User: Which surface of endoribonuclease YbeY, from the Parcubacteria group, does my nanobody cover?

Target: MSIEIVDLTKSRIDKKYFQKSGEIVLRKLKAVAENEVSLVFIGDARMRALNKKYRGIDKTTDVLSFFYGGDGPRDILGEIVISVPRARKQAKEQSYPLRRELLALFLHGILHLVGYEDETERGYKKMVEKQEEILRSLNF

Starting nanobody: EVQLVESGGGLVQPGRSLTLSCAASGFLNSFPFVGWYRQAPGKQRELVAAINIFPTLSADSVKGRFTISRDNAKNSIYLQMNSLRPEDTALYYCAAQSLASKKSYWGQGTQVTVSS

A model of the two together, with the target as the first chain:
Amino acid sequence: MSIEIVDLTKSRIDKKYFQKSGEIVLRKLKAVAENEVSLVFIGDARMRALNKKYRGIDKTTDVLSFFYGGDGPRDILGEIVISVPRARKQAKEQSYPLRRELLALFLHGILHLVGYEDETERGYKKMVEKQEEILRSLNF
Amino acid sequence: EVQLVESGGGLVQPGRSLTLSCAASGFLNSFPFVGWYRQAPGKQRELVAAINIFPTLSADSVKGRFTISRDNAKNSIYLQMNSLRPEDTALYYCAAQSLASKKSYWGQGTQVTVSS
Repeated sequence: MSIEIVDLTKSRIDKKYFQKSGEIVLRKLKAVAENEVSLVFIGDARMRALNKKYRGIDKTTDVLSFFYGGDGPRDILGEIVISVPRARKQAKEQSYPLRRELLALFLHGILHLVGYEDETERGYKKMVEKQEEILRSLNF
Repeated sequence: EVQLVESGGGLVQPGRSLTLSCAASGFLNSFPFVGWYRQAPGKQRELVAAINIFPTLSADSVKGRFTISRDNAKNSIYLQMNSLRPEDTALYYCAAQSLASKKSYWGQGTQVTVSS
């Protein structure tokens, strides 16, 4: 079980915190434990470019999840990309610490990688319920 | 819809180099992930090296010896293998992952045998 953290911002993200938290989340979800997940922190300009290239939407967003389908030892399950500026704005709006917002977005990305979906109302409700359950277990 | 064809495998002596090629029938630039996998006899398939959105990934056992590259103009993915060892003997597969279709595309594989 491995979480690779890449920070392409100047925000001095606590990589060890997210590595540990991601491992706990994957264990709680009973996900395939030997897969790698990449978590990448970027700015809005790069996020807008990725969103346009891969989803056809010329706007920034808070998180993108790229599912790669790895299911064997040392396979990559996917890559989760978070806009720190967008997360900071959302954290301020919700009166949350930035770390909590980044974790919530990371968890949302992980849930997508393990098969949750938010395109239907039922899927969205299941995803939100699971996300809140896990956040509470991590004292948020 | 995308076909991947590997080439460049063969019998090679320990310590030598080999370059594997993977030709694609479609646009590789649209794939957020391209990679090389291998499967040795009696072992599970494992990722050797990949190019994803940001990091380039390599298995620890090949780090420093193998380099993946992508040439989007030629719709090709390459694996440069240096300092080959007998434990690198395997069937090597090229793979690409599509975000839109959630489909994995695999080649048929090319055999690399490292032996005296």

Reply: It covers a largely hydrophobic surface that includes target V40, I42, F66 and V81 on strands, L50 and Y54 on a helix, and L8, Y68 and I76 in loops. Target K53 and E79 supply hydrogen bonds. All structures and binding effects here, however plausible, are computed rather than measured. Numbering is sequential along each chain, with no antibody scheme, and each variant is compared with the parent sequence, the best design so far.

User: Binder I53, in CDR2, rests against target L50, Y54 and F66, and its backbone hydrogen-bonds to E79. Is I53Y predicted to strengthen or weaken binding?

Reply: It is predicted to weaken it greatly. No reliable pose emerges, so the new contacts are unknown. Tyrosine may be too bulky for this space.

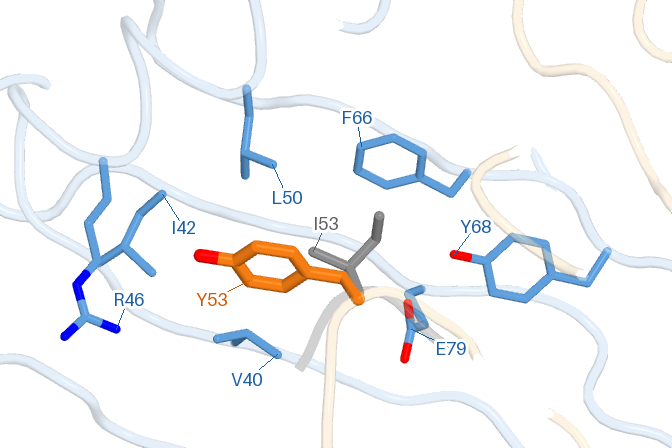
I53Y near target L50, F66 and E79, with the old side chain gray, the new one orange and target residues blue. The close-ups each come from a single predicted structure, whose polar contacts are dashed; the text follows the consensus of the predictions, so the two can differ.

User: Next door, binder F54 sits among target L8, V40, I42, L50 and V81, with another backbone bond to E79. Does F54E help or hurt?

Reply: It hurts predicted binding. Glutamate forms a salt bridge with target R46 but keeps only L8 of the old partners. One charge pair apparently cannot repay the loss of a ring buried among hydrophobic side chains.

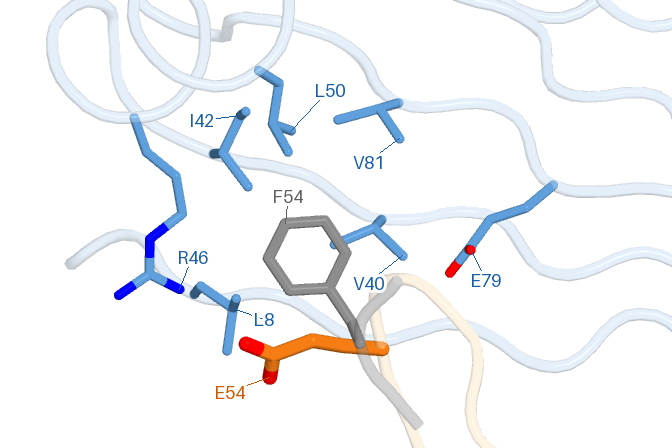
F54E with target L8, V40, I42, R46 and V81.

User: Is I53S, a small polar replacement facing target L50, Y54 and F66, expected to increase affinity?

Reply: No, a large decrease is expected, and the binder cannot be placed with confidence. Serine probably offers too little nonpolar surface to cover that patch.

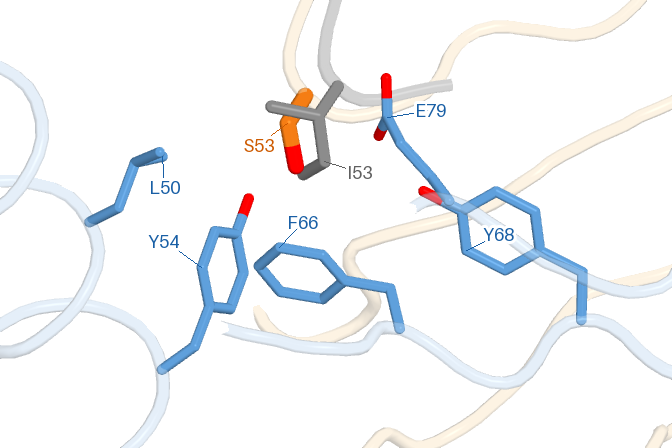
I53S beside target L50, Y54 and F66.

User: Is I53H, at that same patch, worth synthesizing for tighter binding?

Reply: No, it is predicted to bind far worse, again without a dependable pose. Since a small side chain and two rings with polar groups all lose, the site seems to need isoleucine's shape and hydrophobicity.

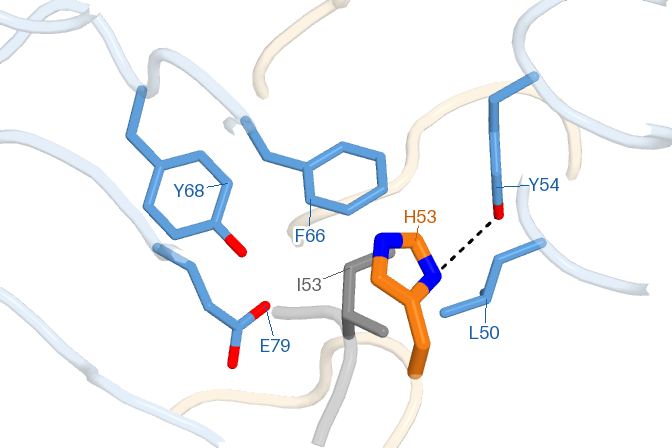
I53H with target L50, Y54, F66 and Y68.

User: Binder P32, in CDR1, nestles against target Y54, F66 and Y68. Does P32W undermine what the parent sequence does well?

Reply: Yes, modelled binding is weaker, and the pose is uncertain. Proline stiffens a loop and fits compactly against aromatic rings, and tryptophan may sacrifice both advantages.

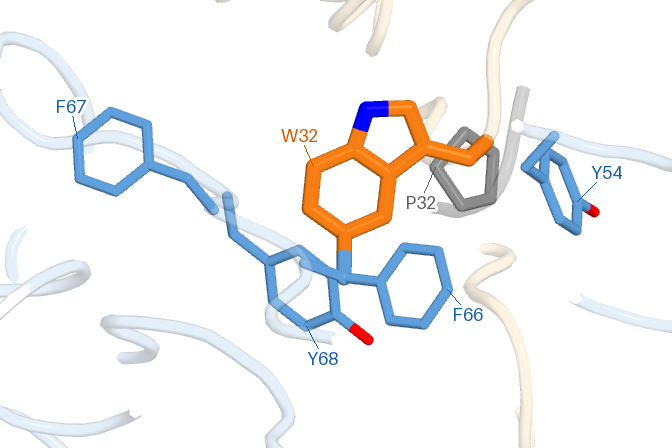
P32W among target Y54, F66 and Y68.

User: Binder F31, also in CDR1, only grazes target Y54. In short, what is the expected effect of F31L?

Reply: Essentially none, so the parent sequence stays. Leucine grazes Y54 too, while binder L47 picks up a contact with target I76. Position 31 probably lies too far toward the edge for this replacement to matter.

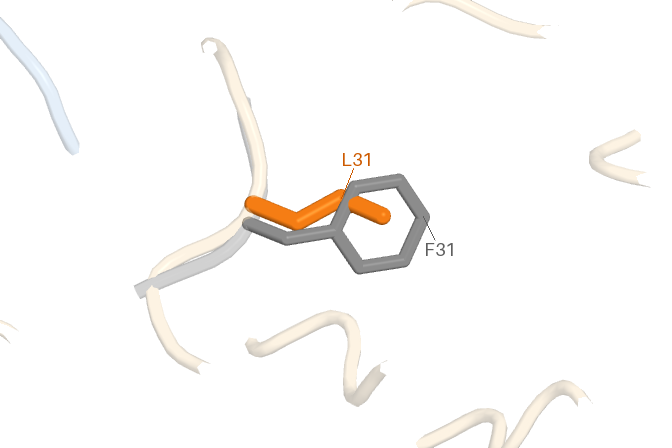
F31L, with no target residue close enough to draw.

User: Binder L57, in CDR2, leans on target I76. Is L57K predicted to strengthen or weaken binding?

Reply: It is predicted to strengthen it, and L57K enters the parent sequence. The lysine has no steady partner in this model, but in the binder's framework R45 gains a salt bridge to target D75 and L47 meets target I76. The benefit may be indirect, or reflect a positive charge suiting an acidic neighborhood. The L47 contact alone is an unlikely explanation, since it also appears with F31L.

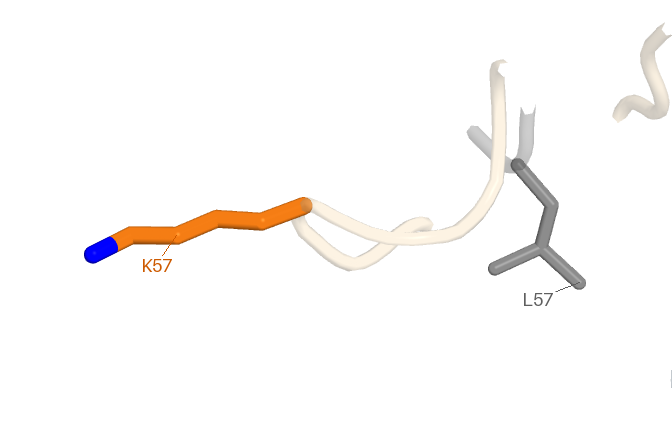
L57K, with the old binder laid onto the new pose and no target residue close enough to draw.

User: With K57 in place, does P32W, replacing the proline by target Y54, F66 and Y68, help or hurt?

Reply: It hurts badly in the prediction, leaving no trustworthy pose. A loss in both backgrounds suggests that tryptophan fits poorly at this spot.

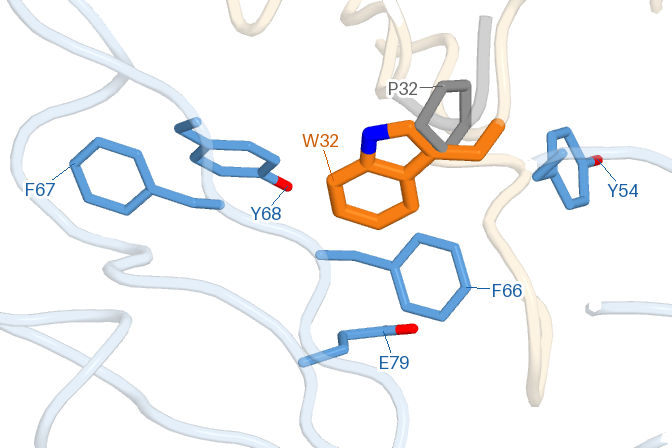
P32W in the K57 background, near target Y54, F66 and Y68.

User: Binder L99, in CDR3, touches target Y54 and F66. Is L99Y expected to increase affinity?

Reply: Yes, an increase is expected, and L99Y is carried forward. Tyrosine keeps both partners and reaches target R55. The pose shifts: binder N29 adds a backbone hydrogen bond to target K53, binder Y37 meets target P73, and binder K102 meets target F67, while binder R45 loses salt bridges to target D71 and D75. The broader ring and the new contacts together seem to outweigh those losses.

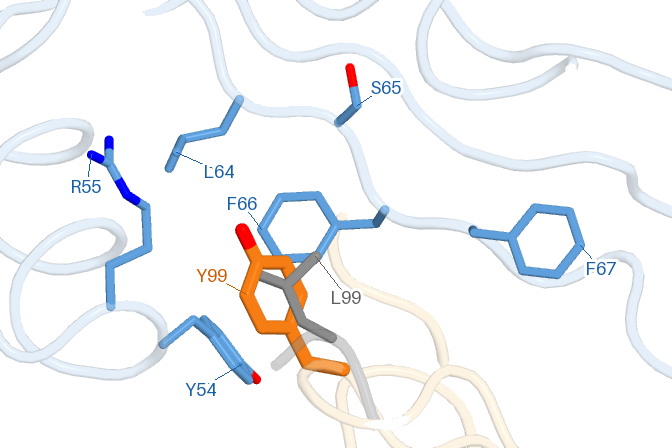
L99Y against target Y54, R55 and F66.

User: Binder N52, in CDR2, contacts target Y68 and E79 and hydrogen-bonds to the latter. Is N52L worth making for tighter binding?

Reply: Yes, likely so: predicted binding improves, and N52L joins the parent sequence. Leucine gives up the hydrogen bond but still touches both residues and adds target I76. Binder K57 now lies against target E36, and binder Q97 hydrogen-bonds to the backbone of target F67. Nonpolar packing between Y68 and I76 is probably worth more than a bond that water could also supply.

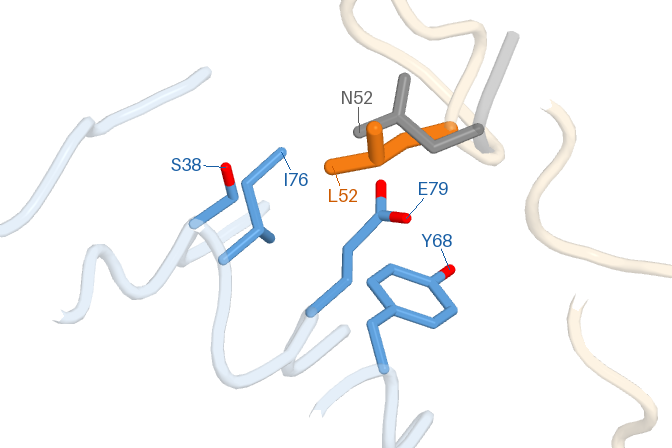
N52L with target Y68, I76 and E79.

User: Binder P55, in CDR2, just brushes target E4, V6, S38 and E79. Does P55N undermine the parent sequence?

Reply: No, it keeps pace in predicted binding, though it is not adopted. Asparagine hydrogen-bonds to target E4, but the K57 contact and Q97 bond just described disappear, as does the packing of binder I53 against target E79. Gain and losses may cancel.

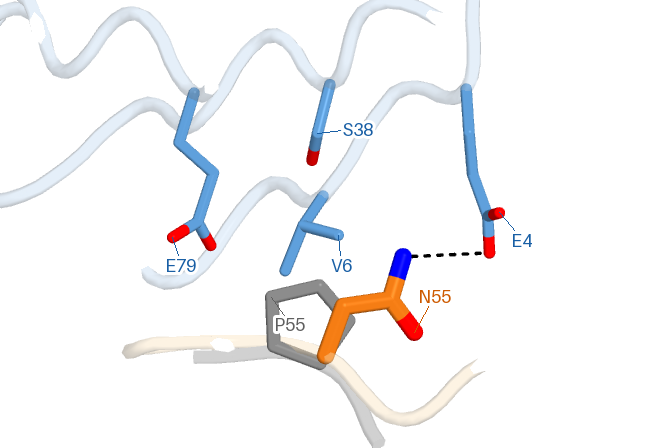
P55N near target E4, V6, S38 and E79.

User: Binder L52 now touches target Y68, I76 and E79. Briefly, what is the expected effect of L52V?

Reply: It is expected to diminish binding. Valine keeps Y68 and E79 but misses I76. Binder N29 also loses a hydrogen bond to target K53, and binder K57 and Q97 lose their packing against target E36 and F67, respectively. Hydrophobicity alone seems insufficient, since only leucine, of the three residues seen here, reaches I76.

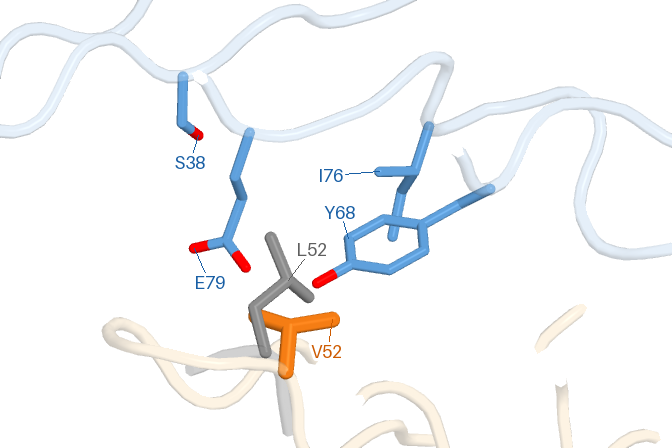
L52V beside target Y68, I76 and E79.

User: Binder K102, in CDR3, lies against target F67. Is K102N predicted to strengthen or weaken binding?

Reply: Neither; predicted binding stays about the same, and K102 remains. Asparagine still touches F67, although binder Q97 stops packing there. The lysine's charge appears dispensable.

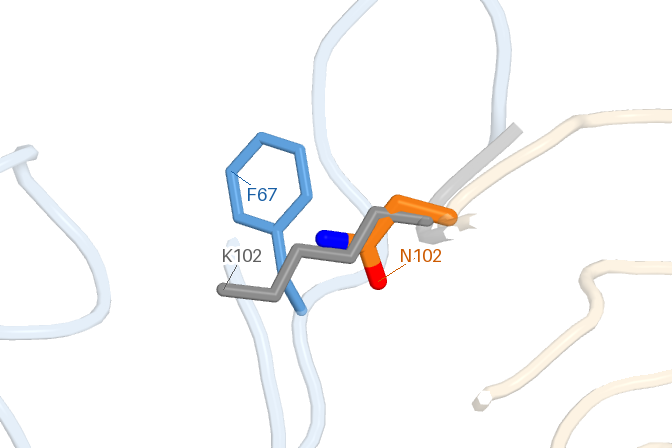
K102N next to target F67.

User: Binder F33, in CDR1, contacts target Y68. Does F33Y help or hurt?

Reply: Neither, by the prediction, so F33 stays. Tyrosine holds Y68 and adds target I76, while binder Q97 loses its packing against target F67. The shared ring probably does most of the work.

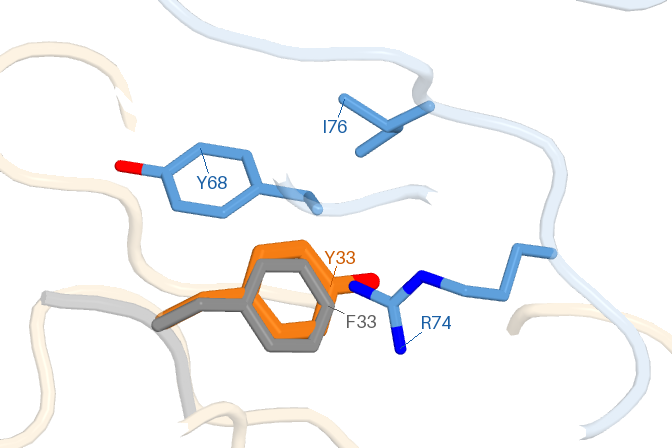
F33Y with target Y68, R74 and I76.

User: Binder F54 still fills the pocket of target L8, V40, I42, L50 and V81. Is F54L expected to increase affinity?

Reply: No, a decrease is expected. Leucine retains only L8 and V40 and loses the backbone bond to target E79. Binder P55 gains a contact with target V6, but binder K57 loses a salt bridge to target E4, and binder Q97 its packing against target F67. Taken with F54E, this suggests that the pocket needs a side chain both large and nonpolar.

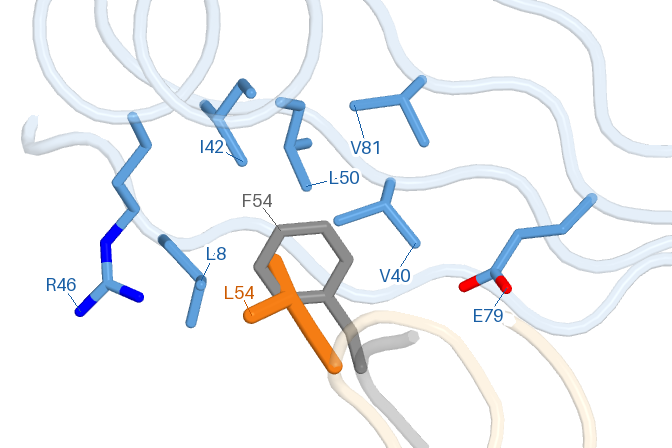
F54L among target L8, V40, I42, L50 and V81.

User: Which design comes out best overall?

Reply: L57K+L99Y+N52L, which has a confidently modelled interface and is predicted to bind far better than the starting nanobody.

Its sequence: EVQLVESGGGLVQPGRSLTLSCAASGFLNSFPFVGWYRQAPGKQRELVAAILIFPTKSADSVKGRFTISRDNAKNSIYLQMNSLRPEDTALYYCAAQSYASKKSYWGQGTQVTVSS

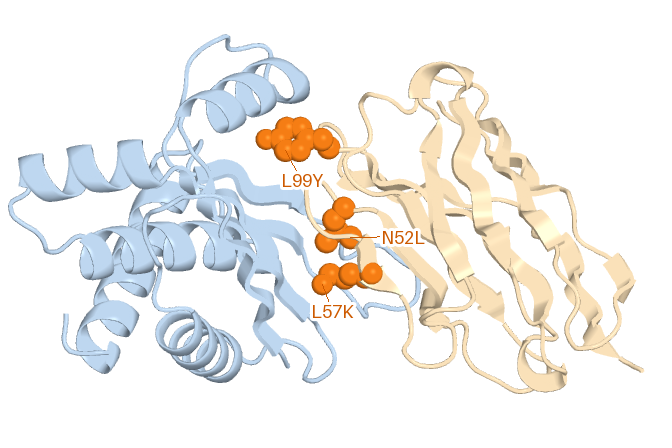
The whole final complex, target pale blue and binder pale orange, with binder L52, K57 and Y99 as orange spheres.

User: What does this target want from a binder?

Reply: The predictions favor a hydrophobic CDR2 core: leucine at 52 to reach target I76, isoleucine at 53 against target L50 and F66, and phenylalanine at 54 in the pocket around target V40 and I42. The backbones of the latter two hydrogen-bond to target E79.

Around that core, they favor a compact proline at binder position 32, tyrosine at 99 against target Y54, R55 and F66, and lysine at 57, which pairs with target E4 and E36 in the final model. Binder positions 31, 33, 55 and 102 each tolerate the one replacement tried, without benefit.

The choices to avoid, by these predictions, are tryptophan at 32, shortening 52 to valine, polar or aromatic replacements at 53, and a charged or smaller side chain at 54.